Interviewer: The starting design is a 71-residue minibinder against the bacterial 23S rRNA methyltransferase RlmB.

The target is: MSENIYGIHAVSAFLNNAPERLIEVYALKGRDDKRLQPLLNELHRLGITIQFVNRQTLDKKAEGEVHQGIMARVQPAKELNEADLDTLLQNQSNPLLLVLDGVTDPHNLGACLRTADAAGVCAVIVPKDKSAQLTAIARKVACGAAEVVPLIRVTNLARTLRELQQKHNIWVVGTAGEATNTLYQTQLTGGLALVMGAEGEGMRRLTREHCDQLISIPMAGSVSSLNVSVATGVCLFEIVRQRLA

The binder is: DEELQRRYNYLLEIFKRNQHRFHRHGFSEEVQRIREMLRAFHFAGNDTERKRRLADEIEEALREVFRAISR

Folding the sequences together gives this model.
Amino acid sequence: MSENIYGIHAVSAFLNNAPERLIEVYALKGRDDKRLQPLLNELHRLGITIQFVNRQTLDKKAEGEVHQGIMARVQPAKELNEADLDTLLQNQSNPLLLVLDGVTDPHNLGACLRTADAAGVCAVIVPKDKSAQLTAIARKVACGAAEVVPLIRVTNLARTLRELQQKHNIWVVGTAGEATNTLYQTQLTGGLALVMGAEGEGMRRLTREHCDQLISIPMAGSVSSLNVSVATGVCLFEIVRQRLA
Amino acid sequence: DEELQRRYNYLLEIFKRNQHRFHRHGFSEEVQRIREMLRAFHFAGNDTERKRRLADEIEEALREVFRAISR
């Protein structure tokens, strides 16, 4: 099954990180675009065939997506599972993991992947059910991180958390608005999995029950929660700050 | 109680830094027991006496594992 990606940045990220997955590249005929031309030159230099098409054809193939004059069909990444997670964690010293429970918006998934990459997260874990798919939108928002950060889809999130705790010595910290300990009062060193839940509802009860600690982000104003991708960034970079101290 | 929280943070740090070592020396059951006590402390709310007992038990469990490993 193939997927479509759109735009200069997304195609460039594929070229730099996973060129073997590029099936077809479509580019707008006759466009002299300062940003597009270097990408076309690199694709040509590497022997990748570019099909030049008119705007009407490209708009039709993009099905309403913003393409900036270029799109590609790509082989889908191999879906990673629990066994892949176990393999990845071998020989890891103090891994940092991100767990997303109930994040269904591809924009939020993409933003979380981007932030996870920047923070040095070694894998992102999601349940197979009620989770965003790694769509073209999610990949575009991720700005290349979707090709670098392993995304692990698991059948049973609670069981996976138990295995992280027992088999891999990972401390599981969940976020909850009602938690009495704040992010800044909590030691977040060592092997760690940060669990973020859906906006509004938070993480599911069983997921929450498998956390070793719950933390909150202090709110000074009238709102009681942040967008999940923003909250993820706040938490991950406090963890990074503590790891650098 | 701030002193009790500082003691907990100290014990948690020692545990996190040493749990791989404990596993390598065959103390996986003790690691699980200490983890459960640390979790119980975190969720004990305002029960200061229970928190003190848990901190004492965590400290003793850590000492026992360290003593056993150093042989």

How does it sit?

Designer: Every structure and binding change here is computed, not measured. Two binder helices surround the target's Trp171, using Leu12, Phe15 and Lys16 from the first and Arg35 and Leu38 from the second. The binder's Gln19 and His23 hydrogen-bond to target Asn169, while its Arg39, His42 and Phe43 lie along the target's stretch from Glu209 to Leu214.

Interviewer: That is our incumbent, the best so far, on which each new design builds. Is glycine in place of Leu12, with aspartate in place of Glu13, likely to hurt?

Designer: Yes, predicted binding falls sharply, and no reliable pose emerges. Glycine removes a side chain resting on target Trp171, and both replacements tend to weaken helices, so either could contribute.

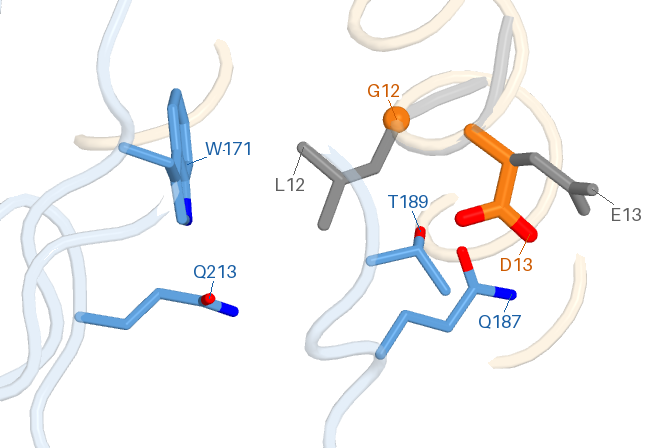
Gly12 and Asp13 (orange) overlaid on the incumbent's pose, with old side chains gray and target Trp171 and Gln187 blue. The close-ups each come from a single predicted structure, whose polar contacts are dashed; the description keeps to bonds found in a majority of the models.

Interviewer: What happens with alanine in place of Lys16 and aspartate in place of Gln32?

Designer: Binding probably deteriorates greatly, and the placement becomes uncertain. Gln32 only grazes the target, but Lys16 lies against target Trp171 and hydrogen-bonds to the backbone of Gln187 and Thr189, which alanine's side chain cannot do.

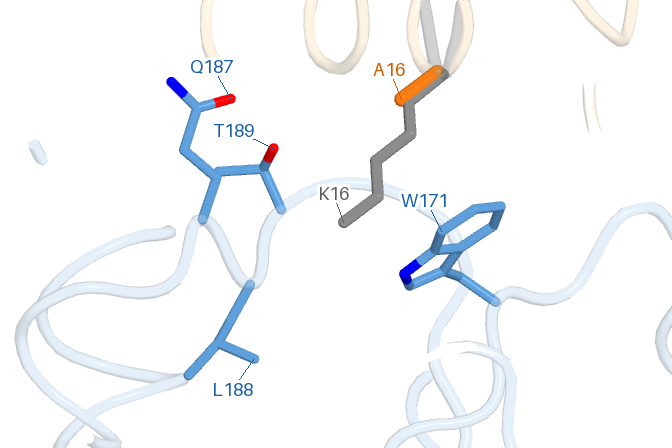
Ala16 overlaid on the incumbent's pose, near target Trp171, Gln187 and Thr189.

Interviewer: How do tryptophan in place of Phe15 and glutamine in place of Lys16 change affinity?

Designer: They are predicted to lower it steeply. Both original residues touch target Trp171. A bigger ring might crowd it, and glutamine might miss lysine's backbone partners, but no dependable pose confirms either idea.

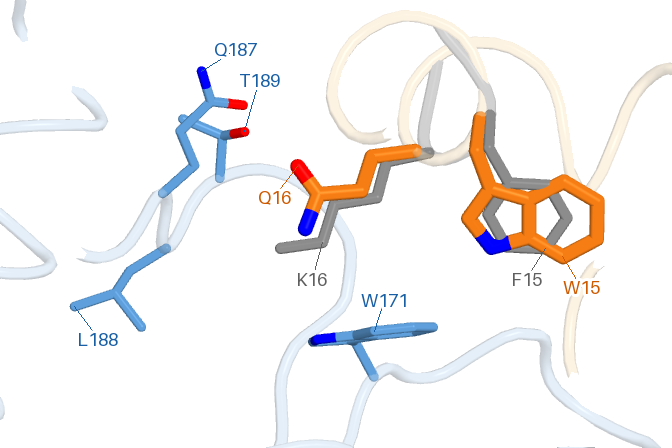
Trp15 and Gln16 overlaid on the incumbent's pose, near target Trp171 and Thr189.

Interviewer: Do threonine in place of Tyr8 and tyrosine in place of His23 make the binder less effective?

Designer: Yes, far less, by prediction. The original residues hydrogen-bond to target Gln213 and Asn169 respectively. Changing their sizes may disrupt those bonds, though the new arrangement is unclear.

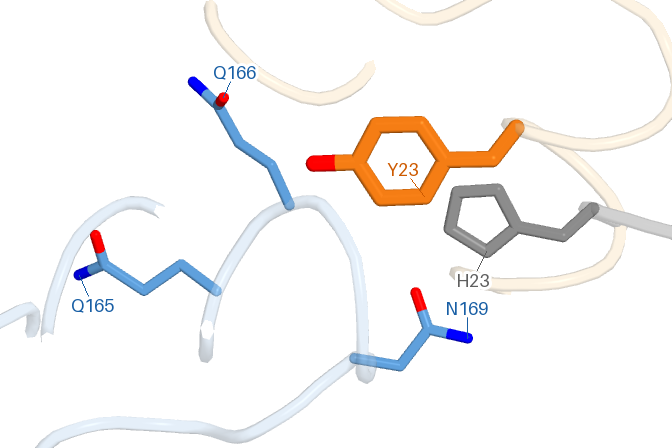
Tyr23 with target Gln165, Gln166 and Asn169.

Interviewer: Would leucine in place of Asn9 and glutamate in place of Arg39 hurt the interaction?

Designer: Yes, a large loss is expected, with no trustworthy pose. Asn9 makes little contact, whereas Arg39 donates hydrogen bonds to the target's backbone at Glu209 and Cys211. Glutamate cannot, and might repel target Asp212.

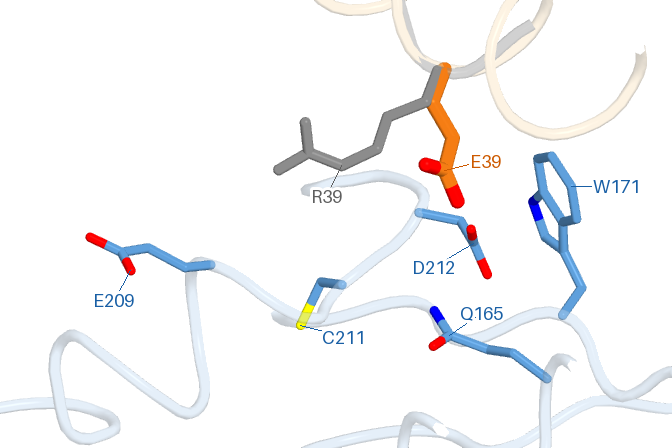
Glu39 overlaid on the incumbent's pose, near target Glu209, Cys211 and Asp212.

Interviewer: What happens when the binder carries tyrosine in place of His23 and threonine in place of Arg35?

Designer: Predicted binding deteriorates, and the pose is unresolved. Arg35 rests against target Gln165 and Trp171 and forms a salt bridge with Asp212. Threonine lacks that reach and charge, and His23's bond to target Asn169 is also at risk.

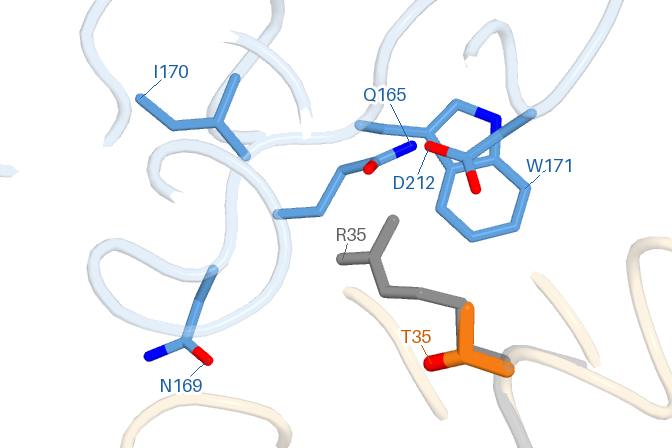
Thr35 overlaid on the incumbent's pose, near target Gln165, Trp171 and Asp212.

Interviewer: How does affinity respond to lysine in place of Arg39 and aspartate in place of His42?

Designer: It is predicted to rise greatly, making this the incumbent. Lys39 keeps the bonds to the target's backbone at Glu209 and Cys211, and Asp42 keeps that at Leu214. Elsewhere, binder Gln5, Asn9 and Lys16 gain hydrogen bonds to target Asn181, Gln185 and Gln187 respectively, while binder Tyr8 loses its bond to Gln213. The helices may settle more favorably, though neither edit can be credited alone.

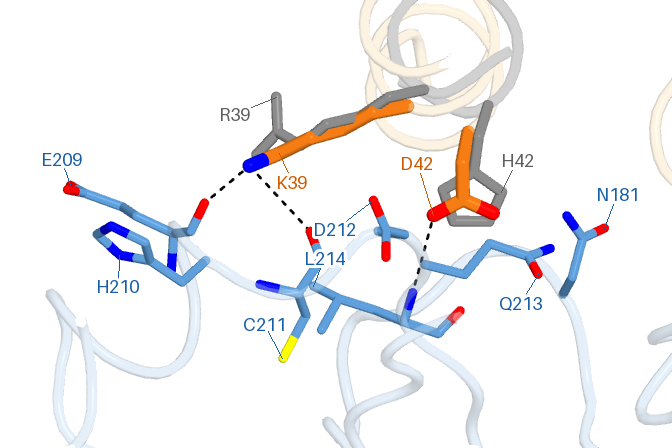
Lys39 and Asp42 with target Glu209, Cys211, Gln213 and Leu214.

Interviewer: Is that design less effective with asparagine in place of Lys39 and serine in place of Gly45?

Designer: Yes, modelled binding is much weaker, without a clear placement. Asparagine may be too short to reach lysine's backbone partners. Gly45 scarcely meets target Thr180, but its loop may need glycine's flexibility.

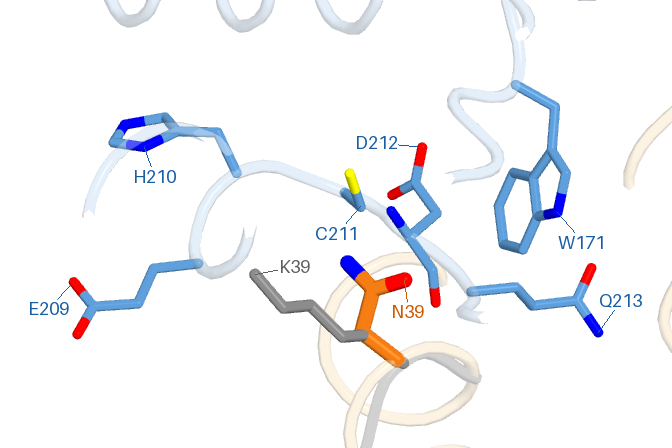
Asn39 overlaid on the incumbent's pose, near target Glu209, Cys211 and Asp212.

Interviewer: Are isoleucine in place of Phe15 and glutamate in place of Arg35 likely to hurt?

Designer: Yes, severely, in the prediction. The pose is uncertain, but the edits remove an aromatic neighbor of target Trp171 and reverse the charge facing target Asp212, both plausible costs.

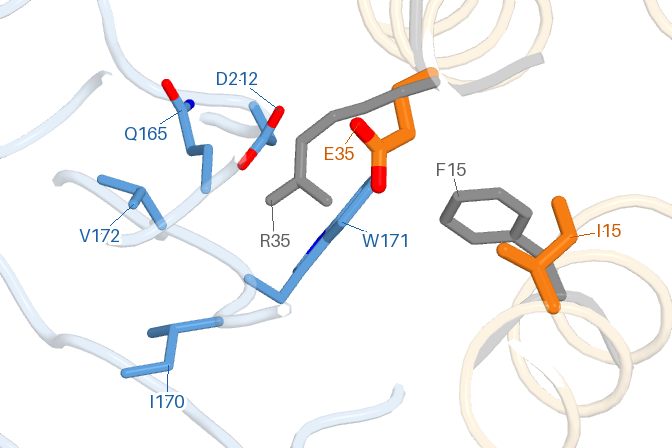
Ile15 and Glu35 overlaid on the incumbent's pose, near target Trp171 and Asp212.

Interviewer: What happens with methionine in place of Gln5 and arginine in place of Gln19?

Designer: Computed binding deteriorates badly. Arg19 adds a hydrogen bond to target Asn169, but Met5 only brushes target Asn181, where glutamine bonds. Binder Asn9 and Lys16 also lose hydrogen bonds, suggesting the first helix sits less well.

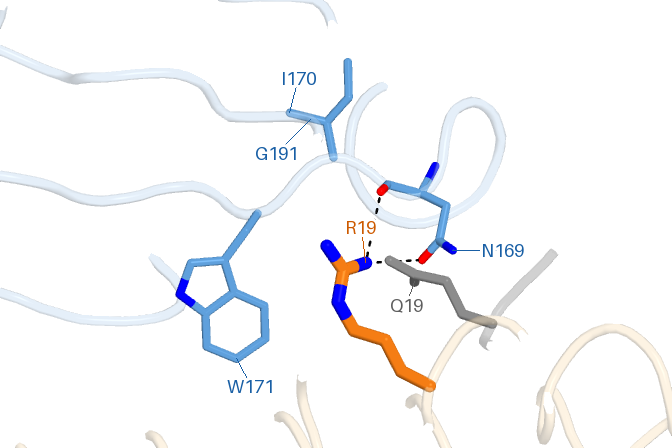
Arg19 with target Asn169 and Trp171.

Interviewer: How do histidine in place of Asp42 and glutamate in place of Phe43 change affinity?

Designer: Expected affinity drops sharply, with no settled pose. Histidine undoes part of the earlier successful pair, and glutamate puts a charge where phenylalanine covers the target's hydrophobic Leu214, probably a poor match.

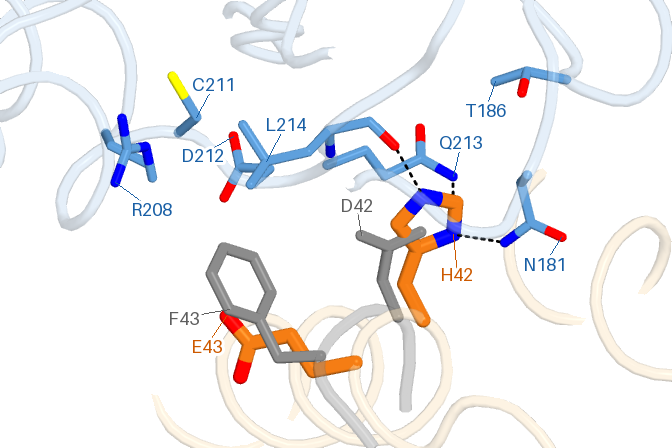
His42 and Glu43 with target Asn181, Gln213 and Leu214.

Interviewer: Do leucine in place of Gln19 and tyrosine in place of Phe43 weaken the binder?

Designer: Yes, greatly, as modelled. Tyr43 stays against target Leu214 and adds bonds to the backbone of Arg208 and Cys211. However, Leu19 cannot hydrogen-bond to target Asn169, and binder Gln5, Asn9 and Lys16 lose bonds while Tyr8 regains its own. The losses seem to outweigh the gains.

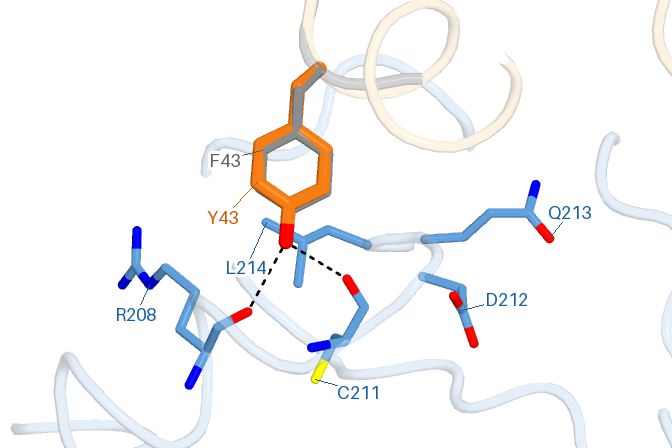
Tyr43 with target Arg208, Cys211 and Leu214.

Interviewer: Would leucine in place of Glu13 and asparagine in place of Lys16 hurt?

Designer: Yes, the predicted loss is large. Both new residues contact target Gln187, but Asn16 reaches neither Trp171 nor the backbone of Thr189 on the target. Lysine's length appears to matter.

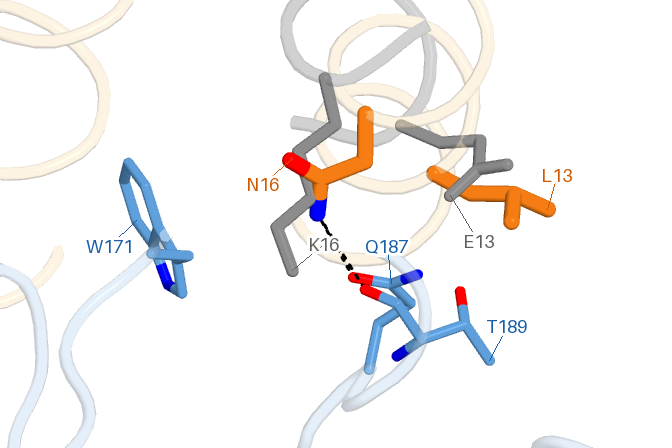
Leu13 and Asn16 with target Trp171, Gln187 and Thr189.

Interviewer: What happens with methionine in place of Gln5 and histidine in place of Asn46?

Designer: Predicted binding improves, and this becomes the incumbent. Met5 trades a hydrogen bond for packing against target Asn181. In the binder's loop, His46 settles against target Thr180, whereas asparagine has no stable contact. This added packing may explain the gain.

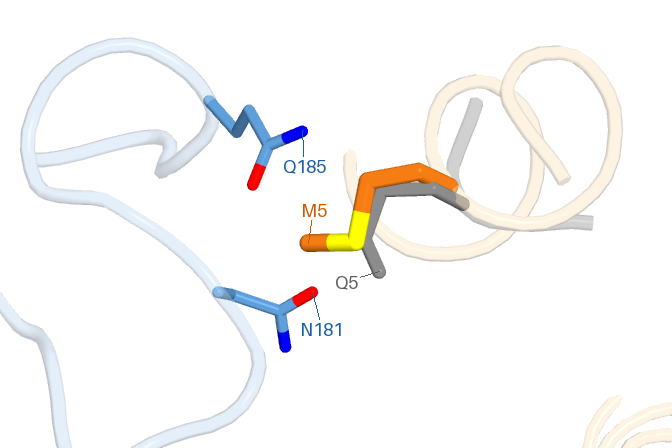
Met5 with target Asn181 and Gln185.

Interviewer: How does arginine in place of both Glu13 and Gln19 change affinity?

Designer: Computed affinity falls steeply. Arg13 still touches target Gln187, and Arg19 adds a hydrogen bond to target Asn169, so the contacts don't explain the loss.

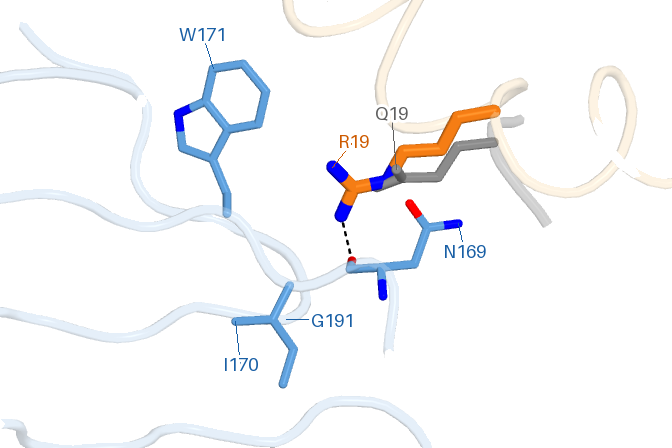
Arg19 with target Asn169, Trp171 and Gly191.

Interviewer: Is the binder less effective with threonine in place of His23 and isoleucine in place of Asp42?

Designer: Yes, much less, by prediction. Thr23 loses the bond to target Asn169. Ile42 still meets target Gln213, but forfeits the incumbent's bonds to Asn181 and the Leu214 backbone. Binder Met5 and Asn9 lose contacts too. Polar side chains of suitable reach seem preferable at the edited sites.

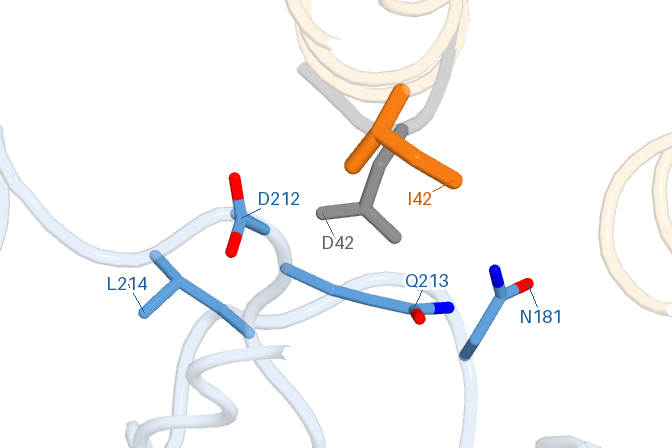
Ile42 with target Asn181, Gln213 and Leu214.

Interviewer: Is arginine in place of both Gln19 and His23 likely to hurt?

Designer: Yes, a heavy loss is expected. Arg19 gains contacts with target Gly191 and Trp171, while Arg23 shifts its hydrogen bond from target Asn169 to the Gln166 backbone. These contacts offer no clear cause.

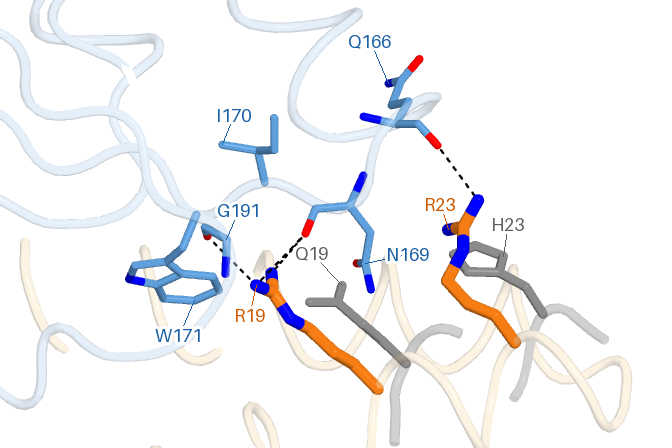
Arg19 and Arg23 with target Gln166, Asn169 and Gly191.

Interviewer: What happens with arginine in place of both Glu13 and His23?

Designer: Modelled binding deteriorates, although contact with target Gln187 and the bond to target Asn169 survive. The cause is unclear, but the loss is smaller than when either edit accompanies Arg19, suggesting that arginine is especially costly there.

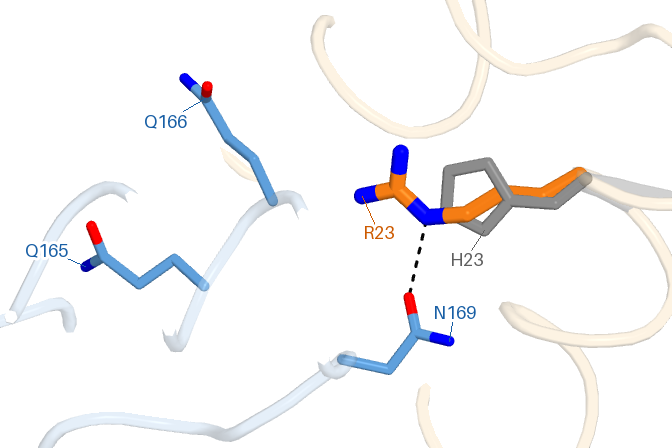
Arg23 with target Gln166 and Asn169.

Interviewer: Which design is best overall?

Designer: The incumbent carrying Met5, Lys39, Asp42 and His46 has a confidently modelled interface and is predicted to bind far better than the start.

Its sequence is: DEELMRRYNYLLEIFKRNQHRFHRHGFSEEVQRIREMLKAFDFAGHDTERKRRLADEIEEALREVFRAISR

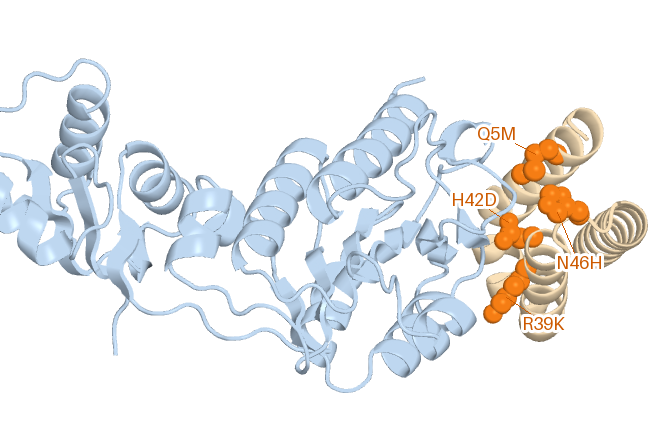
The final complex, with the target pale blue, the binder pale orange and side chains changed from the start as orange spheres.

Interviewer: What does this target want from a binder?

Designer: The edits come in pairs, so individual preferences are inferences. The predictions favor enclosing target Trp171 with hydrophobic Leu12, Phe15 and Leu38, plus long, positive Lys16 and Arg35, whose tips reach the target's backbone and Asp212 respectively.

They also favor well-fitted hydrogen bonds: binder Gln19 and His23 to target Asn169, Lys39 to the backbone at Glu209 and Cys211, and Asp42 to Asn181 and the Leu214 backbone. Binder Phe43 covers target Leu214, while Met5 and His46 together extend the packing to target Asn181 and Thr180.

They disfavor shortening the side chains around target Trp171, placing acids at binder positions 35, 39 or 43, and putting arginine at position 19. An extra hydrogen bond is no guarantee, since several designs gain one and are still predicted to bind far worse.